Tuning an antibody Fv against a bacterial KilA-N domain protein

A phenylalanine in a loop, with a proline and an arginine close by, was the landmark of this site on a bacterial KilA-N DNA-binding domain-containing protein. Around it lay helices carrying a mix of hydrophobic, amide and charged side chains. Every structure and change in binding described here was computed, and none was measured.

Target sequence: MNEIIKIEQIQSRIFTIRVMQVMIDNDLAELYQVEIRVLNQAVKRNITRFPENFRFQITQEEYMSVLRSQNVILETGRGKHRKYLPYVFTEQGVAMLDKEKKN

Starting Fv: VH: EVQLQQSGAELVKPGASVKISCKASGYTFTSSYINWVKQSRGKSLEWIGYIVPYNGNTNYNQRFKGKATLTVDKSSSTAYIQLNSLTSEDSAVYYCARGSILFGLEFDYWGQGTSVTVSS VL: DIVMTQTTSSLSASLGDRVTISCRASQDIFDLLNWYQQKPDGTVKLLLYYADRLHSGVPSRFSGSGSGTDYSLTISNLEPEDIATYYCQQVFGYSATFGGGTKLEIK

Folding the sequences together gives this model.
Amino acid sequence: MNEIIKIEQIQSRIFTIRVMQVMIDNDLAELYQVEIRVLNQAVKRNITRFPENFRFQITQEEYMSVLRSQNVILETGRGKHRKYLPYVFTEQGVAMLDKEKKN
Amino acid sequence: EVQLQQSGAELVKPGASVKISCKASGYTFTSSYINWVKQSRGKSLEWIGYIVPYNGNTNYNQRFKGKATLTVDKSSSTAYIQLNSLTSEDSAVYYCARGSILFGLEFDYWGQGTSVTVSS
Amino acid sequence: DIVMTQTTSSLSASLGDRVTISCRASQDIFDLLNWYQQKPDGTVKLLLYYADRLHSGVPSRFSGSGSGTDYSLTISNLEPEDIATYYCQQVFGYSATFGGGTKLEIK
Repeated sequence: MNEIIKIEQIQSRIFTIRVMQVMIDNDLAELYQVEIRVLNQAVKRNITRFPENFRFQITQEEYMSVLRSQNVILETGRGKHRKYLPYVFTEQGVAMLDKEKKN
Repeated sequence: EVQLQQSGAELVKPGASVKISCKASGYTFTSSYINWVKQSRGKSLEWIGYIVPYNGNTNYNQRFKGKATLTVDKSSSTAYIQLNSLTSEDSAVYYCARGSILFGLEFDYWGQGTSVTVSS
Repeated sequence: DIVMTQTTSSLSASLGDRVTISCRASQDIFDLLNWYQQKPDGTVKLLLYYADRLHSGVPSRFSGSGSGTDYSLTISNLEPEDIATYYCQQVFGYSATFGGGTKLEIK
């Protein structure tokens, strides 16, 4: 089954956090067509291959900045006081996921 | 099929500025990153930075902040580097190079290079 | 700053030889290493990425190996078109850095 990948969808999900280009874990899981829990399990099994400059947890303020850049204003409660904030993957983190996927 | 065609050689005086173009063809310009690389005569390659053509975002090597400015014109599929306040240390060949589709870590296609000579 | 060292700046070999070019990183770069070929006319091509992955269209006589801080490029069955300078590049850090290059000459 062929997947249609829209360039605008990919580029619109790349954000700048801490002067780094990143993608939020949910968006990356969607791009790979896996559930977020599958992505997280793969990282946890290989955690030593994901140093902080590959993958890190963002702050509430950083997450709110992402939501504003996507024009996501209608999320009630989830974005404002999330119990666990998402992880993001840098360019290097995505490269490591891609390398591990091919192995 | 993928090509990056750079503008021609530049001979300039100290203190001047130059702008080098890199015209892309054979692929969707906004689907990858454009990197810029400097090579002084007889020396290794130095990464200057990249630009994301889709949104204009840039990432610079700290050593080139203030020296180089990266821009794009999506309508002409062209990336640019502007070099300011030129000195003899800026004499080099400048390359543009395409990054990979996702985040552009490997430079899979390179322009032919543009020689910049700064002489008094 | 991650320093990439190619200790051998120039290497002479005969046609048909197997040559190995070394590259050492100042810290672990997690296999995020590329190899490039620069011909005498200045043309630059990607050979390998992720340390050991062959780029599309690159002859199989090129191969890469290594991990951690120590990496190498091997060219088997050396051919005349392999006369070039070879650069490694790390892409682990924010400032992608290149090795100093290894110039390959034919005896």

HC and LC mark the binder's heavy and light chains, each numbered sequentially. At the start, the LC covered target Arg49, Pro51 and Phe54, while the HC reached target Ile7, Ile10, Gln11, Glu91 and Val94. Both met target Gln92. Each mutant was made from the best design so far, the incumbent, and compared with it.

1. The modeled complex suggested that LC L32Y greatly loosened binding. LC Leu32, in CDR-L1, had rested against target Phe54 and Gln92. The tyrosine mutant could not be placed reliably, so there were no new contacts to read. A long, rigid ring may have been too much for the space.

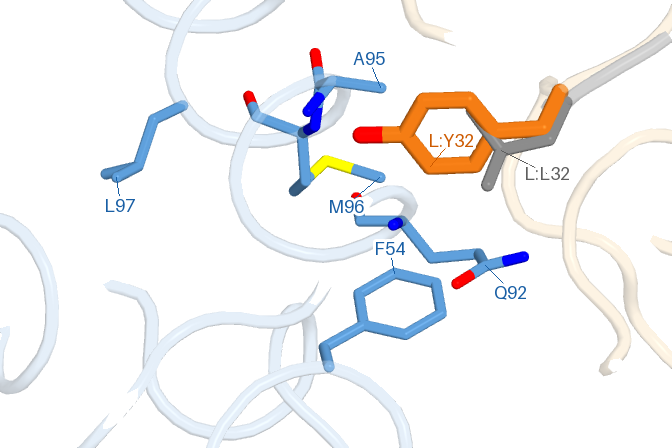
LC L32Y laid onto the earlier design's pose near target Phe54, Gln92, Ala95, Met96 and Leu97, with the old side chain gray, the new one orange and the target blue. Throughout, dashed lines are the polar contacts of just the one model drawn; the text counts only contacts that most of the models share.

2. With LC D31H, the binder was predicted to hold the target far less avidly. LC Asp31, also in CDR-L1, had formed salt bridges with target Arg49 and Lys99, and the mutant gave no trustworthy pose. Histidine offers no negative charge to those basic residues, which was the likely problem.

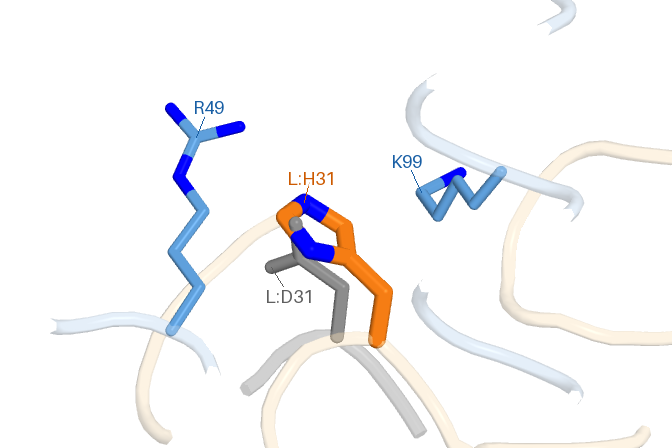
LC D31H with target Arg49 and Lys99.

3. The HC Y54I mutant was computed to bind about as tightly as the incumbent. Tyrosine and isoleucine at this CDR-H2 position both leaned on target Gln11, so that contact apparently did not require a ring. The tyrosine stayed.

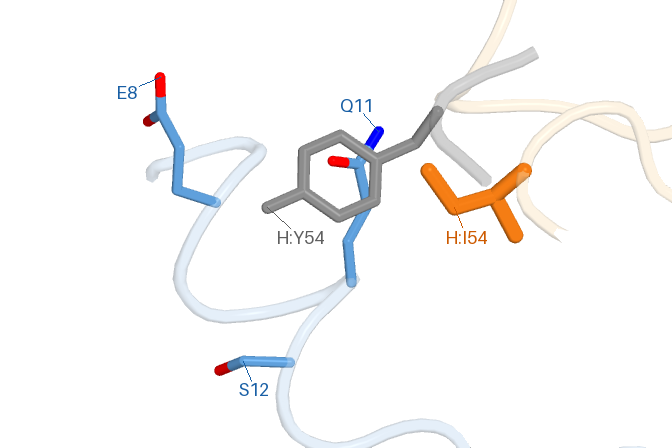
HC Y54I with target Glu8, Gln11 and Ser12.

4. Predicted affinity after LC L32K was sharply reduced. In place of the leucine's contacts with target Phe54 and Gln92, there was again no dependable pose. Lysine would bring a charge into a largely nonpolar spot, so this position probably cared about chemistry as well as size.

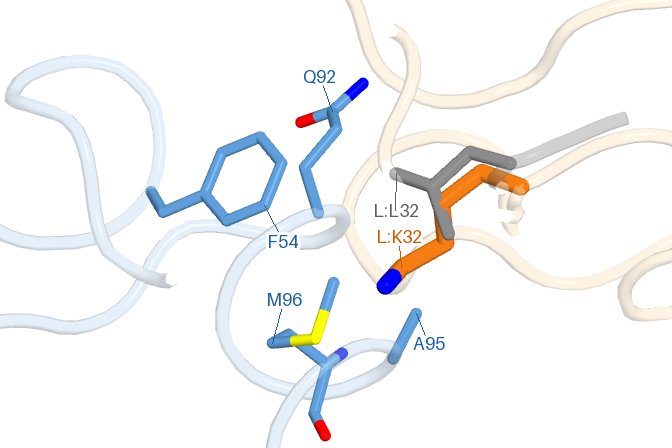
LC L32K laid onto the earlier design's pose near target Phe54, Gln92, Ala95 and Met96.

5. Modeling suggested that LC Y94S left binding essentially unchanged. The CDR-L3 tyrosine had lain against target Met20, whereas serine made no lasting contact, and HC Phe103 picked up target Gln21. Either the methionine contact was worth little or the gain offset it. The mutation was not kept.

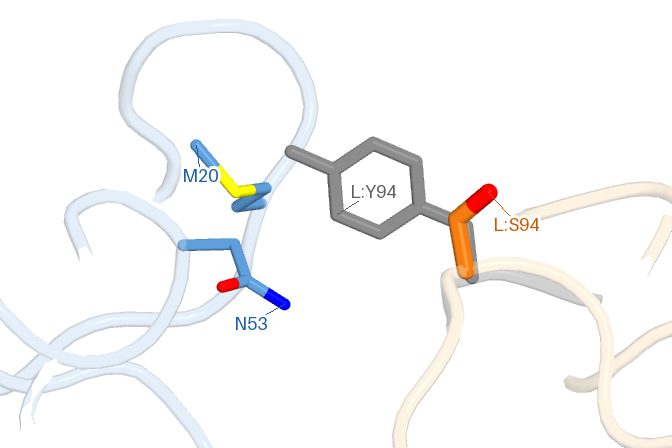
LC Y94S with target Met20 and Asn53.

6. With HC L105H, the binder was expected to grip the target much less avidly. HC Leu105, in CDR-H3, had nestled against target Glu91 and Gln92, and the histidine mutant had no convincing placement. Both target residues have polar tips but nonpolar stems, which leucine plausibly covered better than a flat, polar ring could.

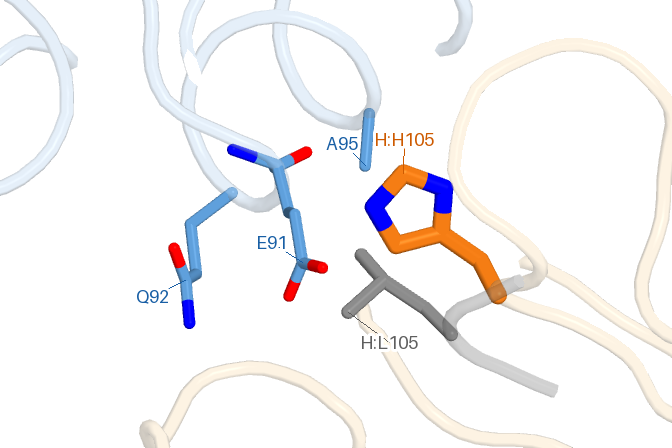
HC L105H with target Glu91, Gln92 and Ala95.

7. The LC F92A mutant was predicted to bind more tightly, and it became the incumbent. The CDR-L3 phenylalanine had touched target Pro51, Asn53 and Phe54, with backbone hydrogen bonds to target Asn53 and Gln92. Alanine kept only the Asn53 bond and the Phe54 contact. However, LC Phe30 gained a backbone hydrogen bond with target Arg49, and both it and LC Leu32 now reached target Met96. Removing the ring seemed to let CDR-L1 settle closer.

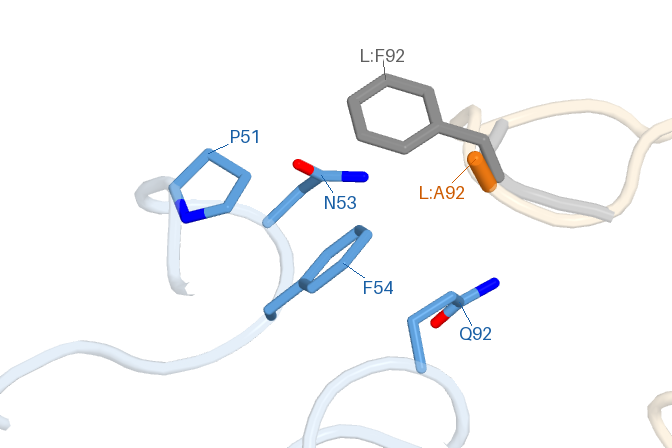
LC F92A with target Pro51, Asn53, Phe54 and Gln92.

8. Computed affinity improved after HC N57V, which was carried forward alongside LC F92A. The CDR-H2 asparagine had hydrogen-bonded to target Thr16, while valine merely grazed target Thr16 and Gln21. The contacts did not explain the gain, though an exposed hydrogen bond is often worth little because water competes for it.

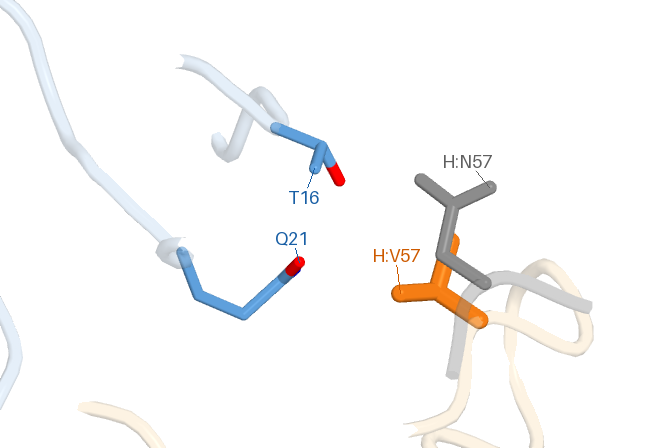
HC N57V with target Thr16 and Gln21.

9. The model suggested that HC Y33W made no real difference to binding. The CDR-H1 tyrosine had contacted target Gln21 and Glu91, hydrogen-bonding to the latter. Tryptophan kept the Gln21 contact and bonded to target Gln11 instead. It looked like an even trade between aromatic donors, and tyrosine remained.

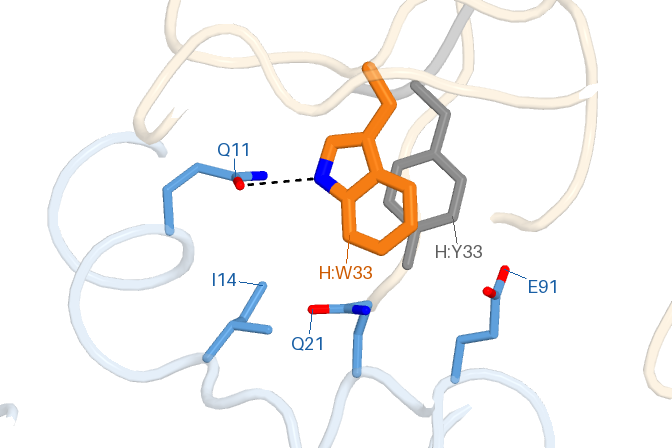
HC Y33W with target Gln11, Ile14, Gln21 and Glu91.

10. With HC L102F, the binder was expected to hold on much as before. In the incumbent, this CDR-H3 leucine touched target Ile14, Met23 and Val94. Phenylalanine kept those and added target Gln21, Val22, Thr90 and Glu91, while HC Phe103 reached target Leu28. The hydrophobic patch evidently had room for a ring, but wider contact brought no predicted benefit, so leucine stayed.

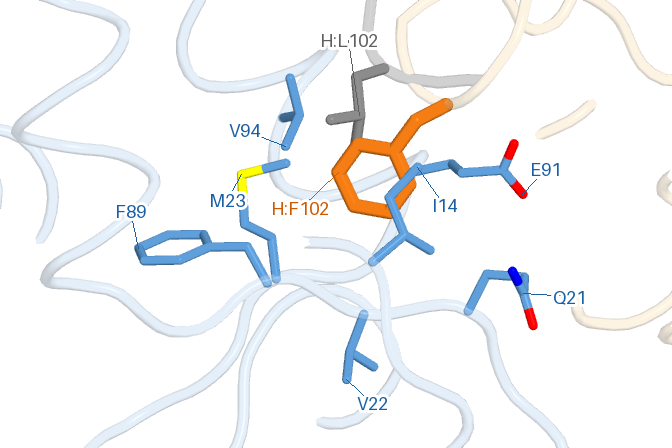
HC L102F with target Ile14, Gln21, Val22, Met23, Phe89, Glu91 and Val94.

11. The HC S31N mutant was modeled as binding about as tightly as the incumbent and was dropped. Serine and asparagine at this CDR-H1 position both sat against target Ile7. An isoleucine side chain has nothing to offer an amide for hydrogen bonding, which may be why nothing was gained.

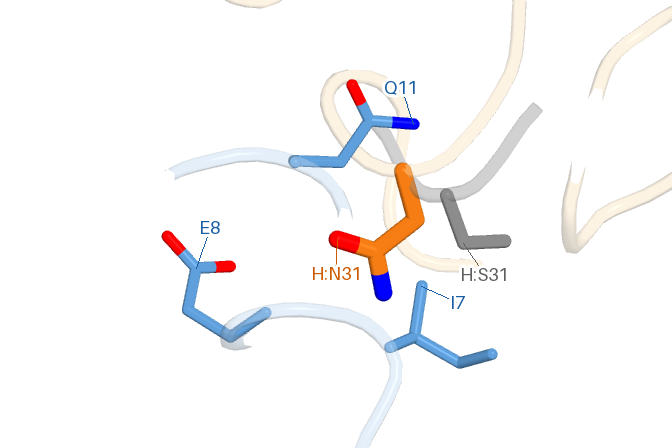
HC S31N with target Ile7, Glu8 and Gln11.

12. Predicted affinity after HC I101V was about the same. Valine preserved the CDR-H3 isoleucine's contacts with target Gln11 and Ile14, so the extra carbon appeared dispensable. The incumbent kept its isoleucine.

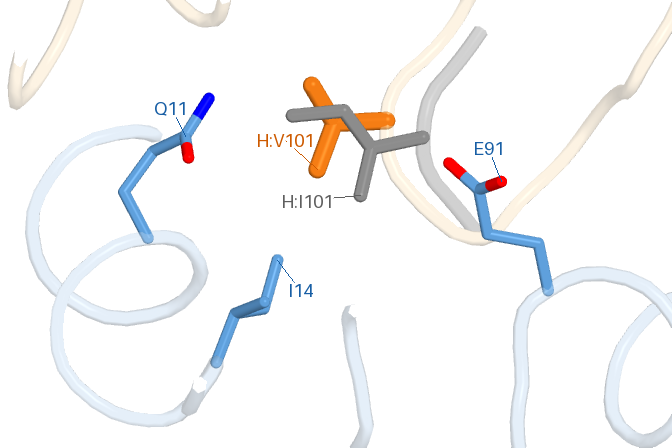
HC I101V with target Gln11, Ile14 and Glu91.

13. The modeled complex suggested that HC V52N tightened binding, making this mutant the incumbent. The CDR-H2 valine had only brushed target Gln21. Asparagine hydrogen-bonded to target Gln11, and nearby HC Tyr54 gained both a hydrogen bond and close contact with target Glu8. Pairing amide with amide probably helped seat the loop against this polar helix face.

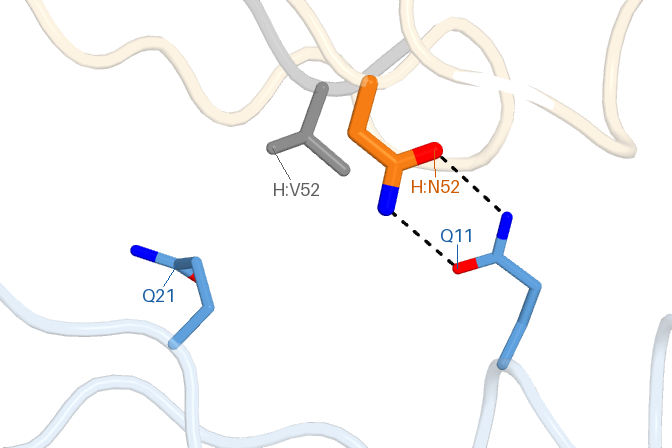
HC V52N with target Gln11 and Gln21.

14. With HC Y33I, the binder was predicted to bind less avidly. The tyrosine's hydrogen bond and close fit with target Glu91 dwindled to a glancing touch, and HC Leu102 lost target Ile10. A new hydrogen bond from HC Asn52 to target Gln21 did not compensate, nor did contacts of HC Ile101 with target Ile14 and HC Leu105 with target Ala95. Since tryptophan had been tolerated, the position seemed to favor a large aromatic donor, without strictly needing the Glu91 bond.

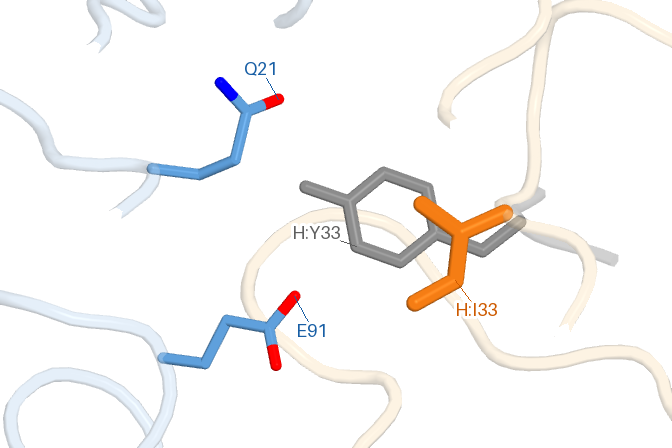
HC Y33I with target Gln21 and Glu91.

15. The LC A96F mutant was computed to bind about as well as the incumbent. The CDR-L3 alanine had made no persistent contact, and phenylalanine only skimmed target Gln92, although HC Leu102 gained a backbone hydrogen bond with target Glu91. The ring was probably too far off to add much, and it was not retained.

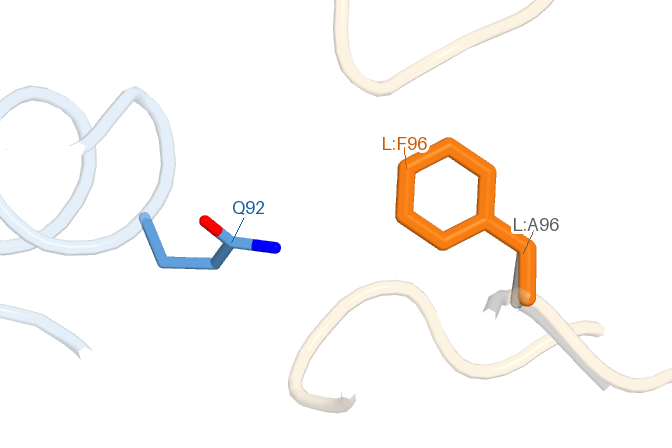
LC A96F with target Gln92.

16. Expected affinity after HC E106R was effectively unchanged. The CDR-H3 glutamate had no stable partner on the target. Arginine came just within reach of target Asp98 without forming a salt bridge, and LC Arg53 gained a hydrogen bond to the backbone of target Lys99. Charge seemed to matter little at this fringe position, and glutamate stayed.

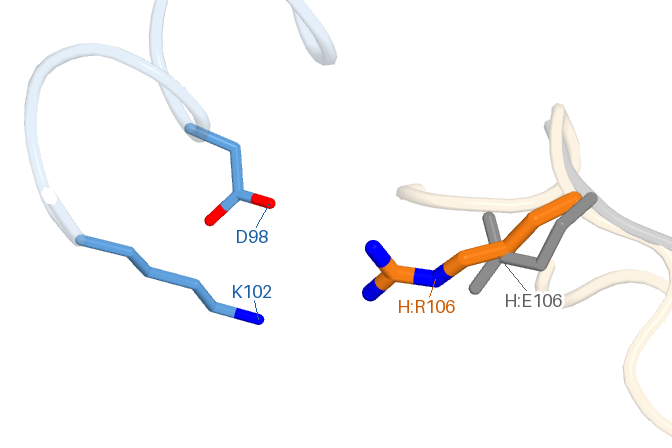
HC E106R with target Asp98 and Lys102.

17. Modeling suggested that LC L32V loosened binding severely. Leucine had spanned target Phe54, Gln92 and Met96, but valine reached only Phe54. LC Asp31 lost its salt bridge to target Lys99, and HC Leu102 lost target Ile10. Target Lys99 instead formed a salt bridge with LC Asp52 and backbone-mediated hydrogen bonds with LC Tyr50 and Arg53, which did not make up the loss. Taken with tyrosine and lysine, this pointed to a spot that needed leucine's particular length, shape and nonpolar character.

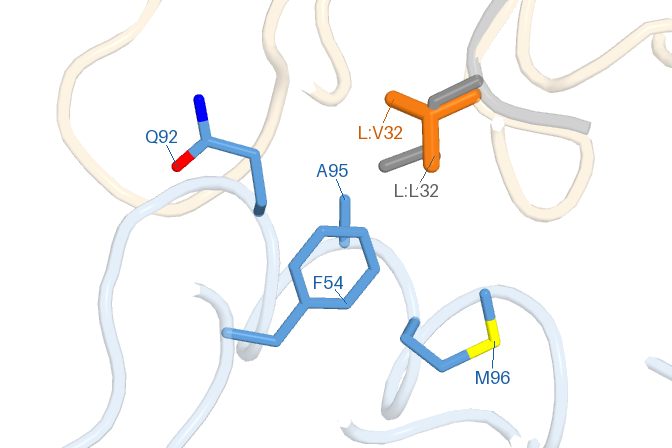
LC L32V with target Phe54, Gln92, Ala95 and Met96.

The best design overall was mutant 13, carrying LC F92A and HC V52N/N57V. It was predicted to bind far better than the starting Fv, with a confidently modeled interface.

Final Fv: VH: EVQLQQSGAELVKPGASVKISCKASGYTFTSSYINWVKQSRGKSLEWIGYINPYNGVTNYNQRFKGKATLTVDKSSSTAYIQLNSLTSEDSAVYYCARGSILFGLEFDYWGQGTSVTVSS VL: DIVMTQTTSSLSASLGDRVTISCRASQDIFDLLNWYQQKPDGTVKLLLYYADRLHSGVPSRFSGSGSGTDYSLTISNLEPEDIATYYCQQVAGYSATFGGGTKLEIK

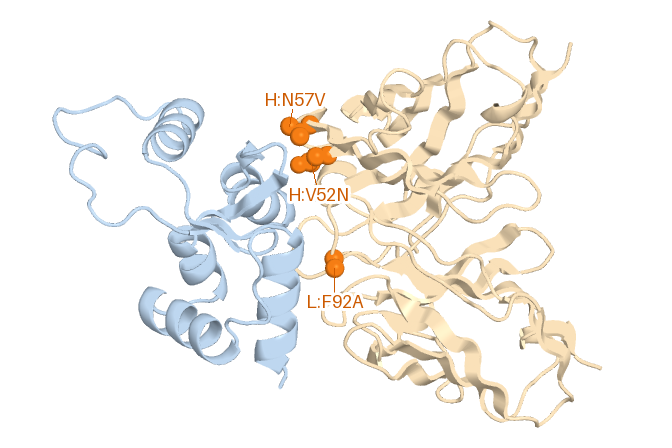
The whole final complex, with the target pale blue, the binder pale orange and the side chains that differ from the start as orange spheres.

So what did this target want? The predictions favored leucine at LC 32 against target Phe54, Gln92 and Met96, aspartate at LC 31 between target Arg49 and Lys99, and leucine at HC 105 over target Glu91 and Gln92. They preferred a small residue at LC 92, where the backbone supplied the hydrogen bond. On the HC side, they favored tyrosine or tryptophan at 33, asparagine at 52 facing target Gln11, and, for unclear reasons, valine at 57. Leucine or phenylalanine served equally at HC 102 against the patch around target Val94.

The changes to avoid, by these predictions, were a larger, shorter or charged side chain at LC 32, loss of the acid at LC 31, a polar ring at HC 105 and an aliphatic replacement at HC 33. Extra bulk at HC 102 or LC 96 and charge reversal at HC 106 bought nothing, so a close fit with matching chemistry appeared to count for more than added contact.